Variants of a nanobody designed against a Hyphomicrobiales toxin

The target was a toxin from Hyphomicrobiales, with the sequence: MRNFFLSIDAETDIQDIYIFSEEKWGEQQAQTYVYDLYEAFNTIGDNPRMGRLRRELGDGIRSLPHGSHVVFFMEWQGETAIMRVLHKSRDYEELFETYNPAPSIKSSKYGK

The starting nanobody, numbered sequentially along its chain, was: QLQLVESGGGLVQPGGSLRLSCEASGSISGIKVMAWYRQAPGKQRELVAWISRFDIIITADSVKGRFTISRDNAKNTVYLQMNSLRPEDTAIYYCAANDRYNIRGADHWGKGTPVTVSS

Here is the predicted structure of the unmutated complex.
């Protein structure tokens, strides 16, 4: 089986990152950043207990910094779900106070 | 079921160009990524170029500036424009499709189209 998958929200986050990076620094730099980000996801999927456990954000939520962003992930039914990829300047406690990842994960994994 | 059919490979001199095509048919609605991989004799299969359903592109460093991936959604076809070809580009080129965003392999593979770059 695959070692990670993206939630719908994470997919959108990465698209926004790519568009911003391409506009700011050009296509080659944007492609390199996104490639390295996907390699980080593979590493997380291979080692799902790596990173920092973030109990204050919710049960089972872990984070790992990557460049200007932080990757948020959790275990979901034996696989690693990449929940969000957020800029490091964001207020994560405020954002996760009302955030429920389950719809985004379910839509990505089972969505039709 | 998903089918991937490559075309456009062949023999070309160094410095030449080829355009590979991959037509996808069948169960295509779940595809999130189309890609080109290549495998030279005695080597591991490696990613060449990768394009998401939102046109996010990844190109391998070894071919950056020489190879360009593109897509024609009306034809369900992905292309690899290969310019300034070198002998080290000699390989079997495989079209690939993923129903997830993955760069270390693919869910579906074409049969491959050989490319030989030789003086």
């Amino acid at each position: 089986m695959r070692n990670f998958f993206l939630s719908i929200d994470a997919e959108t986050d990465i698209q926004d990152i790519y568009i911003f990076s391409e506009e700011k620094w050009g296509e080659q730099q944007a492609q390199t950043y996104v490639y390295d980000l996907y390699e980080a996801f593979n590493t997380i999927g291979d080692n799902p207990r790596m990173g920092r456990l973030r109990r204050e954000l919710g049960d089972g939520i872990r984070s790992l910094p990557h460049g200007s962003h932080v990757v948020f992930f959790m275990e979901w039914q034996g696989e690693t779900a990449i929940m969000r990829v957020l800029h490091k300047s964001r207020d994560y406690e405020e954002l996760f106070e009302t955030y429920n990842p389950a719809p985004s994960i379910k839509s990505s994994k089972y969505g039709k | 079921q998903l089918q991937l059919v490559e075309s456009g490979g062949g023999l070309v001199q160094p410095g030449g160009s080829l355009r590979l095509s991959c037509e996808a048919s069948g169960s295509i609605s779940g595809i999130k990524v189309m890609a080109w991989y290549r495998q030279a004799p005695g080597k591991q299969r490696e990613l060449v170029a990768w394009i998401s359903r939102f046109d996010i592109i990844i190109t391998a460093d070894s071919v950056k500036g020489r190879f360009t991936i593109s897509r024609d959604n009306a034809k369900n076809t992905v292309y690899l424009q290969m310019n300034s070809l070198r002998p080290e580009d000699t390989a079997i080129y495989y079209c690939a499709a993923n129903d997830r965003y993955n760069i270390r392999g693919a869910d579906h593979w074409g049969k491959g189209t050989p490319v030989t770059v030789s003086s």

All structures and binding effects described here, however plausible, were computed rather than measured.

The first trial made the edit T59Y in CDR2, where the binder's Thr59 formed a hydrogen bond with target Gln31. Predicted affinity was essentially unchanged, and the starting design remained the baseline, the best design so far. Tyr59 only grazed Gln31, which suggested that neither the threonine's hydrogen bond nor the added bulk mattered much.

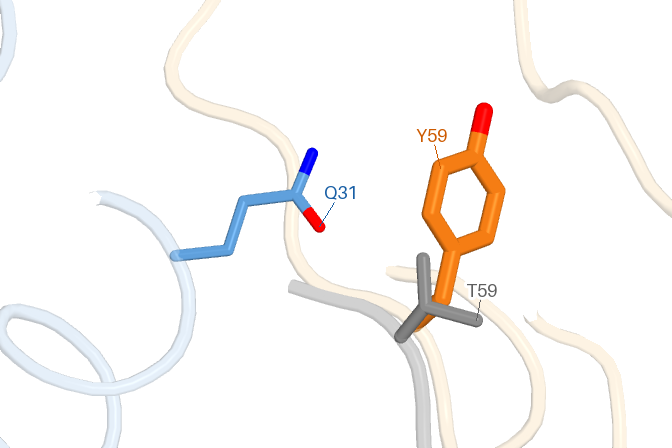
The T59Y edit beside target Gln31, with the old side chain in gray, the new one in orange and the target in blue. Each close-up shows one of several predicted models, with close polar atoms joined by dashes; only those that persist from model to model count as bonds in the text.

The second trial, I56A, shortened a CDR2 side chain that rested against target Ile14 and Tyr18. The variant was a far poorer predicted binder. It could not be placed on the target with confidence, so its contacts were unknown, but alanine was probably too small to cover this hydrophobic patch.

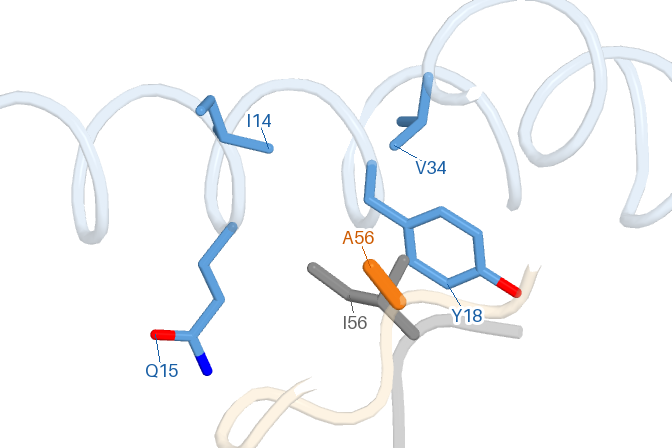
The I56A edit with target Ile14, Gln15, Tyr18 and Val34.

In the third trial, D55A and D99N removed two negative charges from the binder. Asp55 in CDR2 brushed target Tyr18, while Asp99 in CDR3 had no consistent partner. The pair left predicted binding about where it was and was not kept. Ala55 still only skimmed Tyr18 and Asn99 found no partner either, as might be expected of peripheral positions.

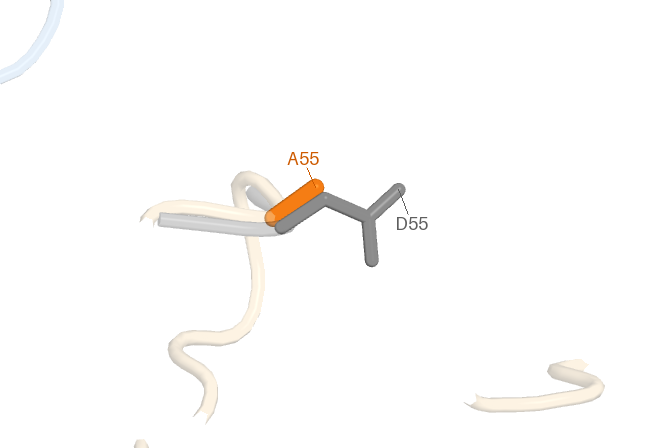
The D55A edit, with no target residue near enough to be drawn.

The fourth trial introduced F54L in CDR2, where Phe54 lay against target Glu11 and Gln15. Predicted affinity rose, and the variant became the baseline. Leu54 kept both contacts and added a backbone hydrogen bond with Gln15, while binder Asn102 gained contact with target Phe4 and a hydrogen bond to Asn42. The smaller leucine may have let the loop settle closer to the helix while still covering the aliphatic parts of these polar side chains.

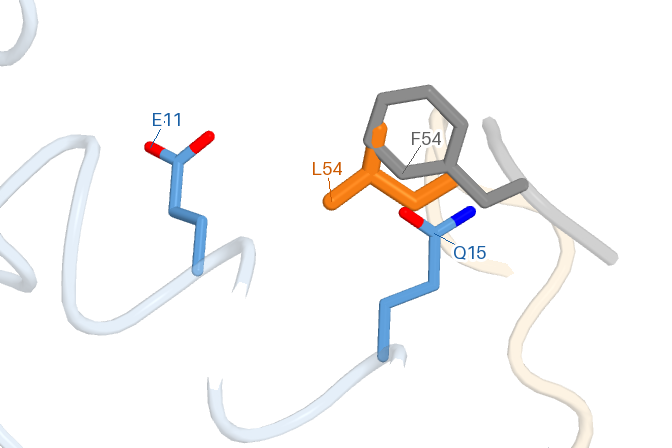
The F54L edit with target Glu11 and Gln15.

The fifth trial combined I56V and R100N. Binder Ile56 now touched target Ile14, Gln15 and Tyr18. In CDR3, Arg100 lay against target Phe5 and formed a salt bridge with Glu79, but also sat near the positive Lys109. Together the edits were predicted to strengthen binding, and both were carried forward. Val56 met target Gln15, Tyr18 and Val34, and binder Ile58 also reached Val34. Asn100 made only light contact with target Arg2, and binder Asn102 left Phe4. Closer CDR2 packing or relief of charge repulsion could have explained the gain, but neither edit was tested alone.

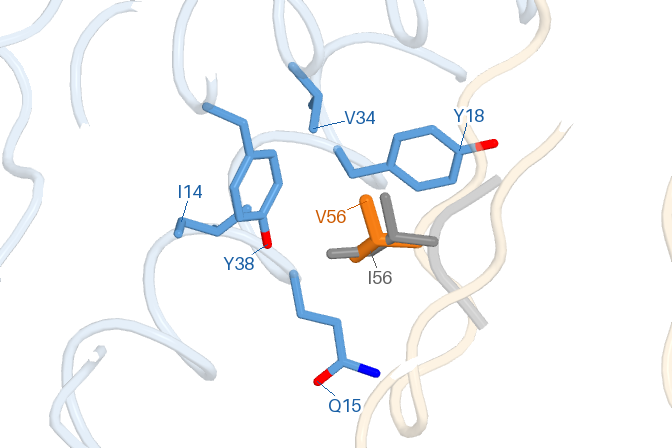
The I56V edit with target Ile14, Gln15, Tyr18, Val34 and Tyr38.

The sixth trial paired S52T with T59H in CDR2. Ser52 had no lasting target contact, whereas Thr59 made backbone and side-chain hydrogen bonds with target Gln31. The result was a better predicted binder and became the baseline. His59 preserved those bonds, and Thr52 just reached target Tyr38. Elsewhere, binder Arg104 gained a hydrogen bond to target Thr43, and binder Ile57 eased away from Gln31. These small shifts did not clearly explain the improvement or assign it to either edit.

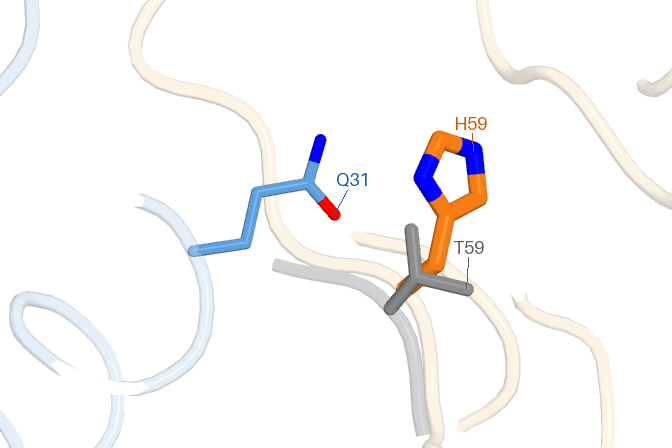
The T59H edit with target Gln31.

The seventh trial, L54E, put a carboxylate where binder Leu54 lay against target Glu11 and Gln15. Predicted affinity fell sharply. The nanobody was modelled in a different pose, with Glu54 forming a salt bridge to target Arg2 and touching Leu6. Repulsion from Glu11 plausibly disfavored the original arrangement, and the new ion pair apparently did not compensate.

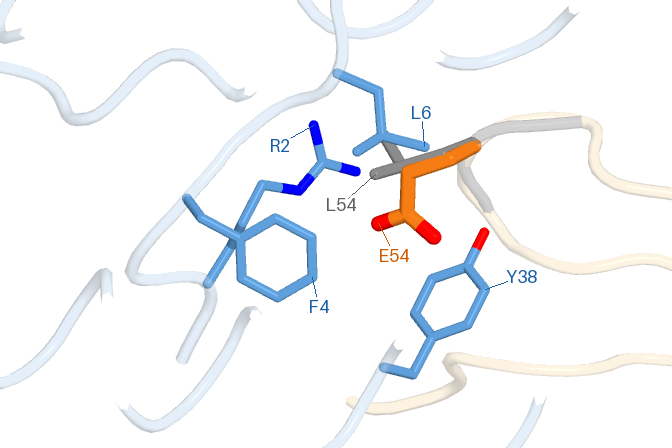
The L54E edit, with the old binder laid onto the new pose, near target Arg2, Phe4, Leu6 and Tyr38.

The eighth trial made Y101L in CDR3. Tyr101 sat among target Phe4, Leu6, Glu11 and Tyr38 and was hydrogen-bonded to Glu11. The edit was predicted to weaken binding. Leu101 still touched Leu6 and Glu11, but lost the hydrogen bond and the aromatic neighbors. New contacts from binder Lys32 and Asn102 did not make up the difference. The site seemed to favor a broad ring tipped with a hydrogen-bond donor over a simple hydrophobic group.

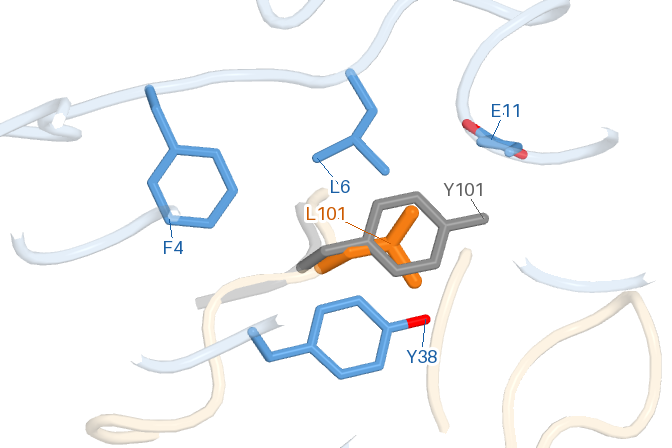
The Y101L edit with target Phe4, Leu6, Glu11 and Tyr38.

In the ninth trial, I57E was joined with I103H. Ile57 in CDR2 lightly touched target Tyr18, Gln31 and Val34, while Ile103 in CDR3 nestled against Tyr35, Tyr38 and Glu39. This was a much poorer predicted binder than the baseline. Glu57 lay near the like charge of target Glu27, and His103 retained only Tyr35. Repulsion and lost hydrophobic packing may both have contributed.

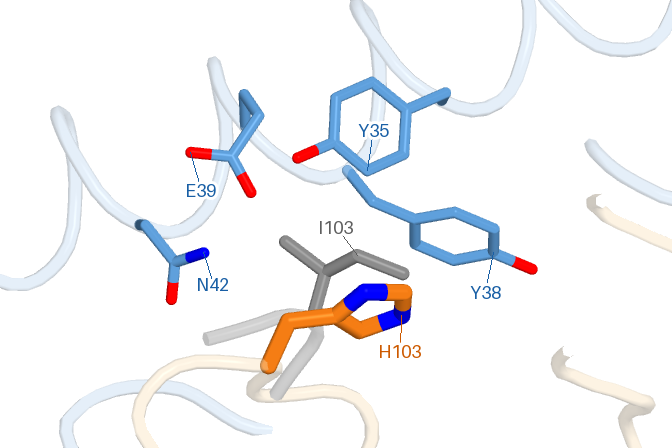
The I103H edit with target Tyr35, Tyr38, Glu39 and Asn42.

The tenth trial, L54I, exchanged the binder's leucine beside target Glu11 and Gln15 for its isomer. Predicted affinity fell. Ile54 reproduced the leucine's contacts, including the backbone hydrogen bond, although binder Val56 lost its contact with Gln15. Branching nearer the backbone may have nudged the loop, implying that shape mattered here as well as hydrophobicity.

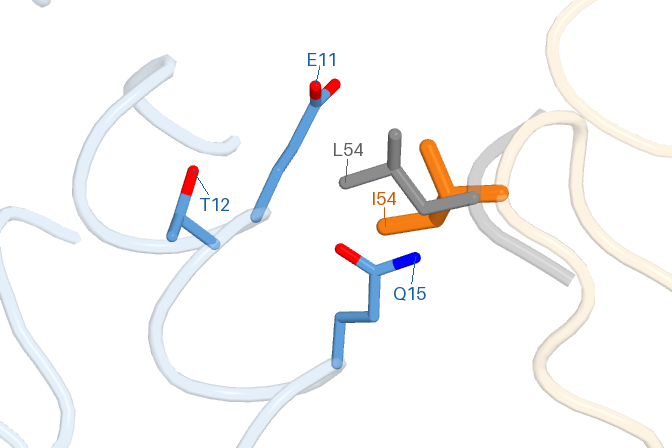
The L54I edit with target Glu11, Thr12 and Gln15.

The eleventh trial introduced R104T in CDR3. Arg104 formed salt bridges with target Glu39 and Asp46, lay along Asn42 and was hydrogen-bonded to Thr43. Binding was predicted to weaken. Thr104 made only glancing contact with Glu39 and Asn42, and the binder's framework Lys64 lost a hydrogen bond to the backbone of target Gln28. Threonine presumably lacked both the reach and the charge to span this acidic stretch of helix.

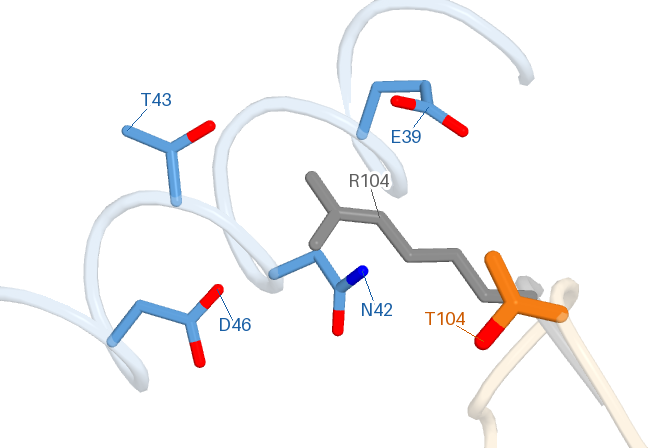
The R104T edit with target Glu39, Asn42, Thr43 and Asp46.

The twelfth trial, I103R, placed a positive charge where binder Ile103 met target Tyr35, Tyr38 and Glu39. Predicted affinity fell steeply. Arg103 formed a salt bridge with Glu39 and both touched and hydrogen-bonded to Tyr35, but it no longer lay against Tyr38. The hydrogen bonds from binder Lys64 to target Gln28 and from binder Arg104 to target Thr43 also disappeared. Compact nonpolar packing against the tyrosines appeared to be worth more than the new polar interactions.

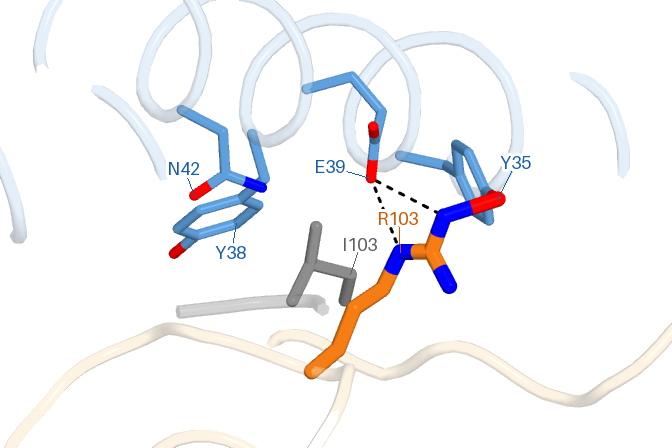
The I103R edit with target Tyr35, Tyr38, Glu39 and Asn42.

The thirteenth trial combined I57Q, at the binder's loose contact with target Tyr18, Gln31 and Val34, with Y101M, at the tyrosine set among target Phe4, Leu6, Glu11 and Tyr38. The edits were predicted to weaken binding greatly. Gln57 remained marginal, while Met101 kept Leu6, Glu11 and Tyr38 but lost Phe4 and the hydrogen bond to Glu11. These losses echoed those of Y101L and offered a likely explanation, although a cost from I57Q could not be excluded.

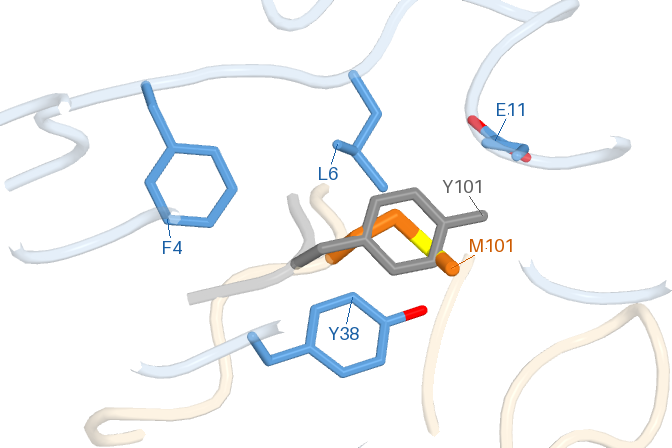
The Y101M edit with target Phe4, Leu6, Glu11 and Tyr38.

In the fourteenth trial, L54K and I57K brought lysines into CDR2, replacing the leucine against target Glu11 and Gln15 and the isoleucine near Tyr18, Gln31 and Val34. A far poorer predicted binder resulted. Lys54 stayed on Gln15 and hydrogen-bonded to target Thr12 but did not pair with Glu11, and Lys57 hardly engaged the target. Binder Arg53 also lost its salt bridge to Glu11. Crowding positive charges into the loop may have disturbed its fit, though the share of each edit was unresolved.

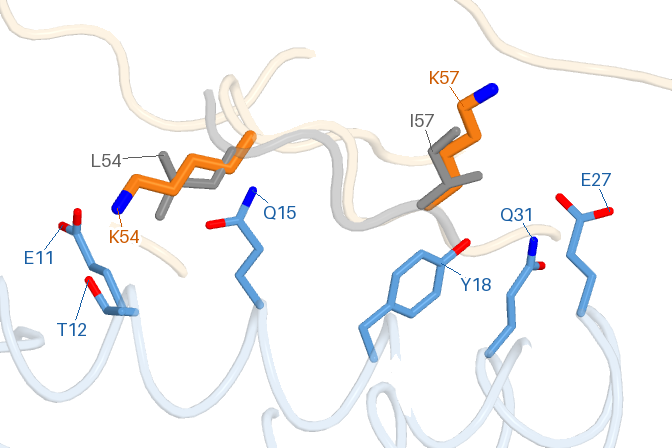
The L54K and I57K edits with target Glu11, Thr12, Gln15, Tyr18, Glu27 and Gln31.

The fifteenth trial, R53N with Y101L, altered binder residues that shared target Glu11 as a partner, Arg53 in CDR2 through a salt bridge and Tyr101 through packing and a hydrogen bond. Predicted affinity fell far below the baseline. No reliable pose emerged from which to read contacts. Because the loss exceeded that of Y101L alone, weakening the hold on Glu11 from both loops may have compounded the damage.

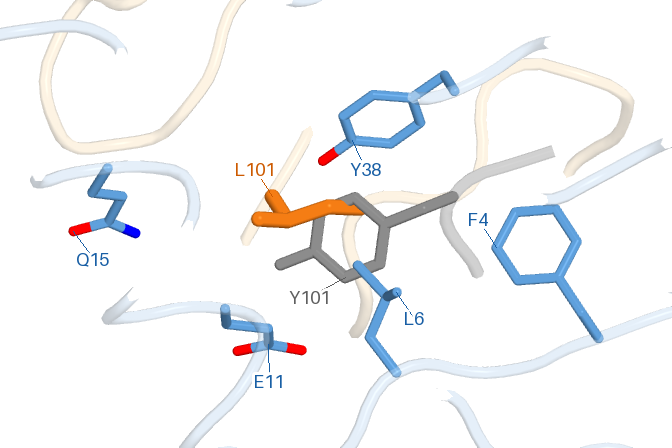
The Y101L edit with target Phe4, Leu6, Glu11, Gln15 and Tyr38.

The sixteenth trial paired R53D, reversing the binder charge facing target Glu11, with I103V, trimming the side chain against target Tyr35, Tyr38 and Glu39. The variant was a poorer predicted binder. Val103 kept the isoleucine's partners, whereas Asp53 set a negative charge near Glu11, which gained a salt bridge from binder Lys32 in CDR1. Repulsion was the more visible explanation, but the smaller valine might also have carried a cost.

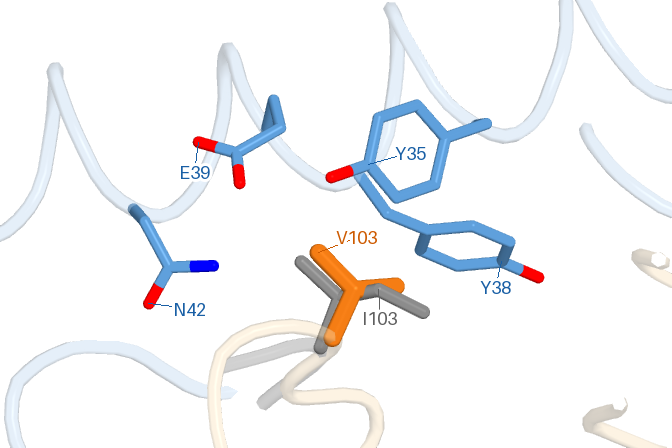
The I103V edit with target Tyr35, Tyr38, Glu39 and Asn42.

The seventeenth trial made D99Y and I103S in CDR3, where Asp99 now grazed target Arg2 and Ile103 rested against Tyr35, Tyr38 and Glu39. Binding was predicted to weaken severely. Tyr99 found no stable partner, and Ser103 traded the isoleucine's packing for a hydrogen bond to target Asn42. Although the edits were not separated, the result fitted the pattern of other polar replacements at position 103.

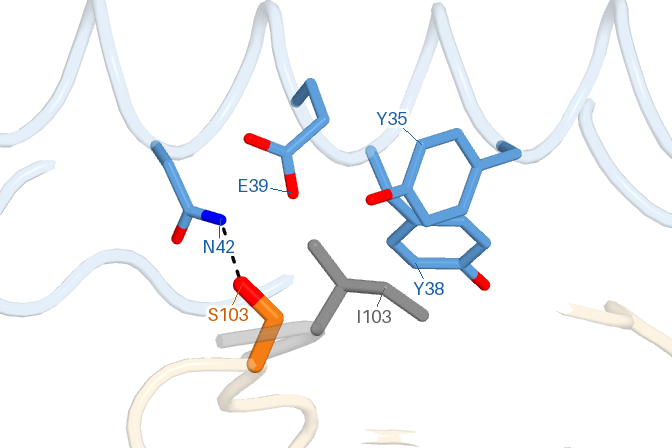
The I103S edit with target Tyr35, Tyr38, Glu39 and Asn42.

The eighteenth trial, R53H, replaced the binder arginine that formed a salt bridge with target Glu11. Predicted affinity held roughly steady, and the baseline was retained. His53 hydrogen-bonded to Glu11 and binder Lys32 supplied a salt bridge to it, while binder Lys64 lost its bond to target Gln28. Arginine itself therefore seemed dispensable, provided that Glu11 kept suitable partners.

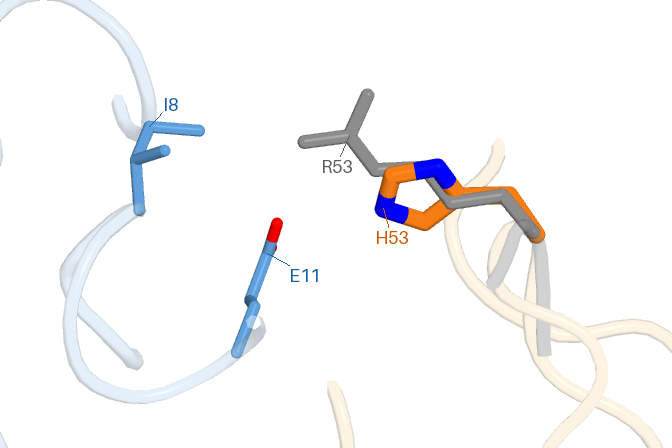
The R53H edit with target Ile8 and Glu11.

The best design overall came from the sixth trial and carried S52T, F54L, I56V, T59H and R100N. It was a far better predicted binder than the starting nanobody, with a confidently modelled interface. Its sequence was: QLQLVESGGGLVQPGGSLRLSCEASGSISGIKVMAWYRQAPGKQRELVAWITRLDVIIHADSVKGRFTISRDNAKNTVYLQMNSLRPEDTAIYYCAANDNYNIRGADHWGKGTPVTVSS

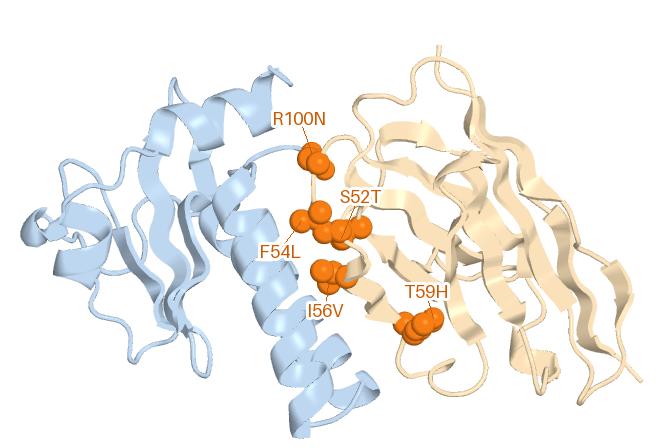
The final complex, with the target in pale blue, the binder in pale orange and the side chains that differ from the start as orange spheres.

Taken together, the predictions favored a binder that laid well-fitted nonpolar side chains against the target's helices and gave its acidic residues suitable partners. In CDR3, this meant tyrosine at 101 to span target Phe4, Leu6 and Tyr38 and bond to Glu11, a compact aliphatic residue such as isoleucine at 103 against target Tyr35 and Tyr38, and arginine at 104 to reach target Glu39 and Asp46. In CDR2, they favored leucine over phenylalanine or isoleucine at 54, valine or isoleucine at 56, and arginine or histidine at 53 facing target Glu11. Binder Trp50 and Ile58 added packing around target Tyr38, and binder Lys32 and Lys64 added hydrogen bonds, but none of these was varied. Position 59, facing target Gln31, appeared more tolerant.

The predictions disfavored alanine at 56, glutamate at 54, and the loss of Tyr101 or Arg104. Variants with a polar or charged residue at 103 consistently fared much worse. Lysine at 54, aspartate at 53 and polar or charged residues at 57 also appeared only in poorer predicted binders, though always alongside another edit. Across the series, a new salt bridge or hydrogen bond did not restore predicted affinity when it came at the expense of the central packing.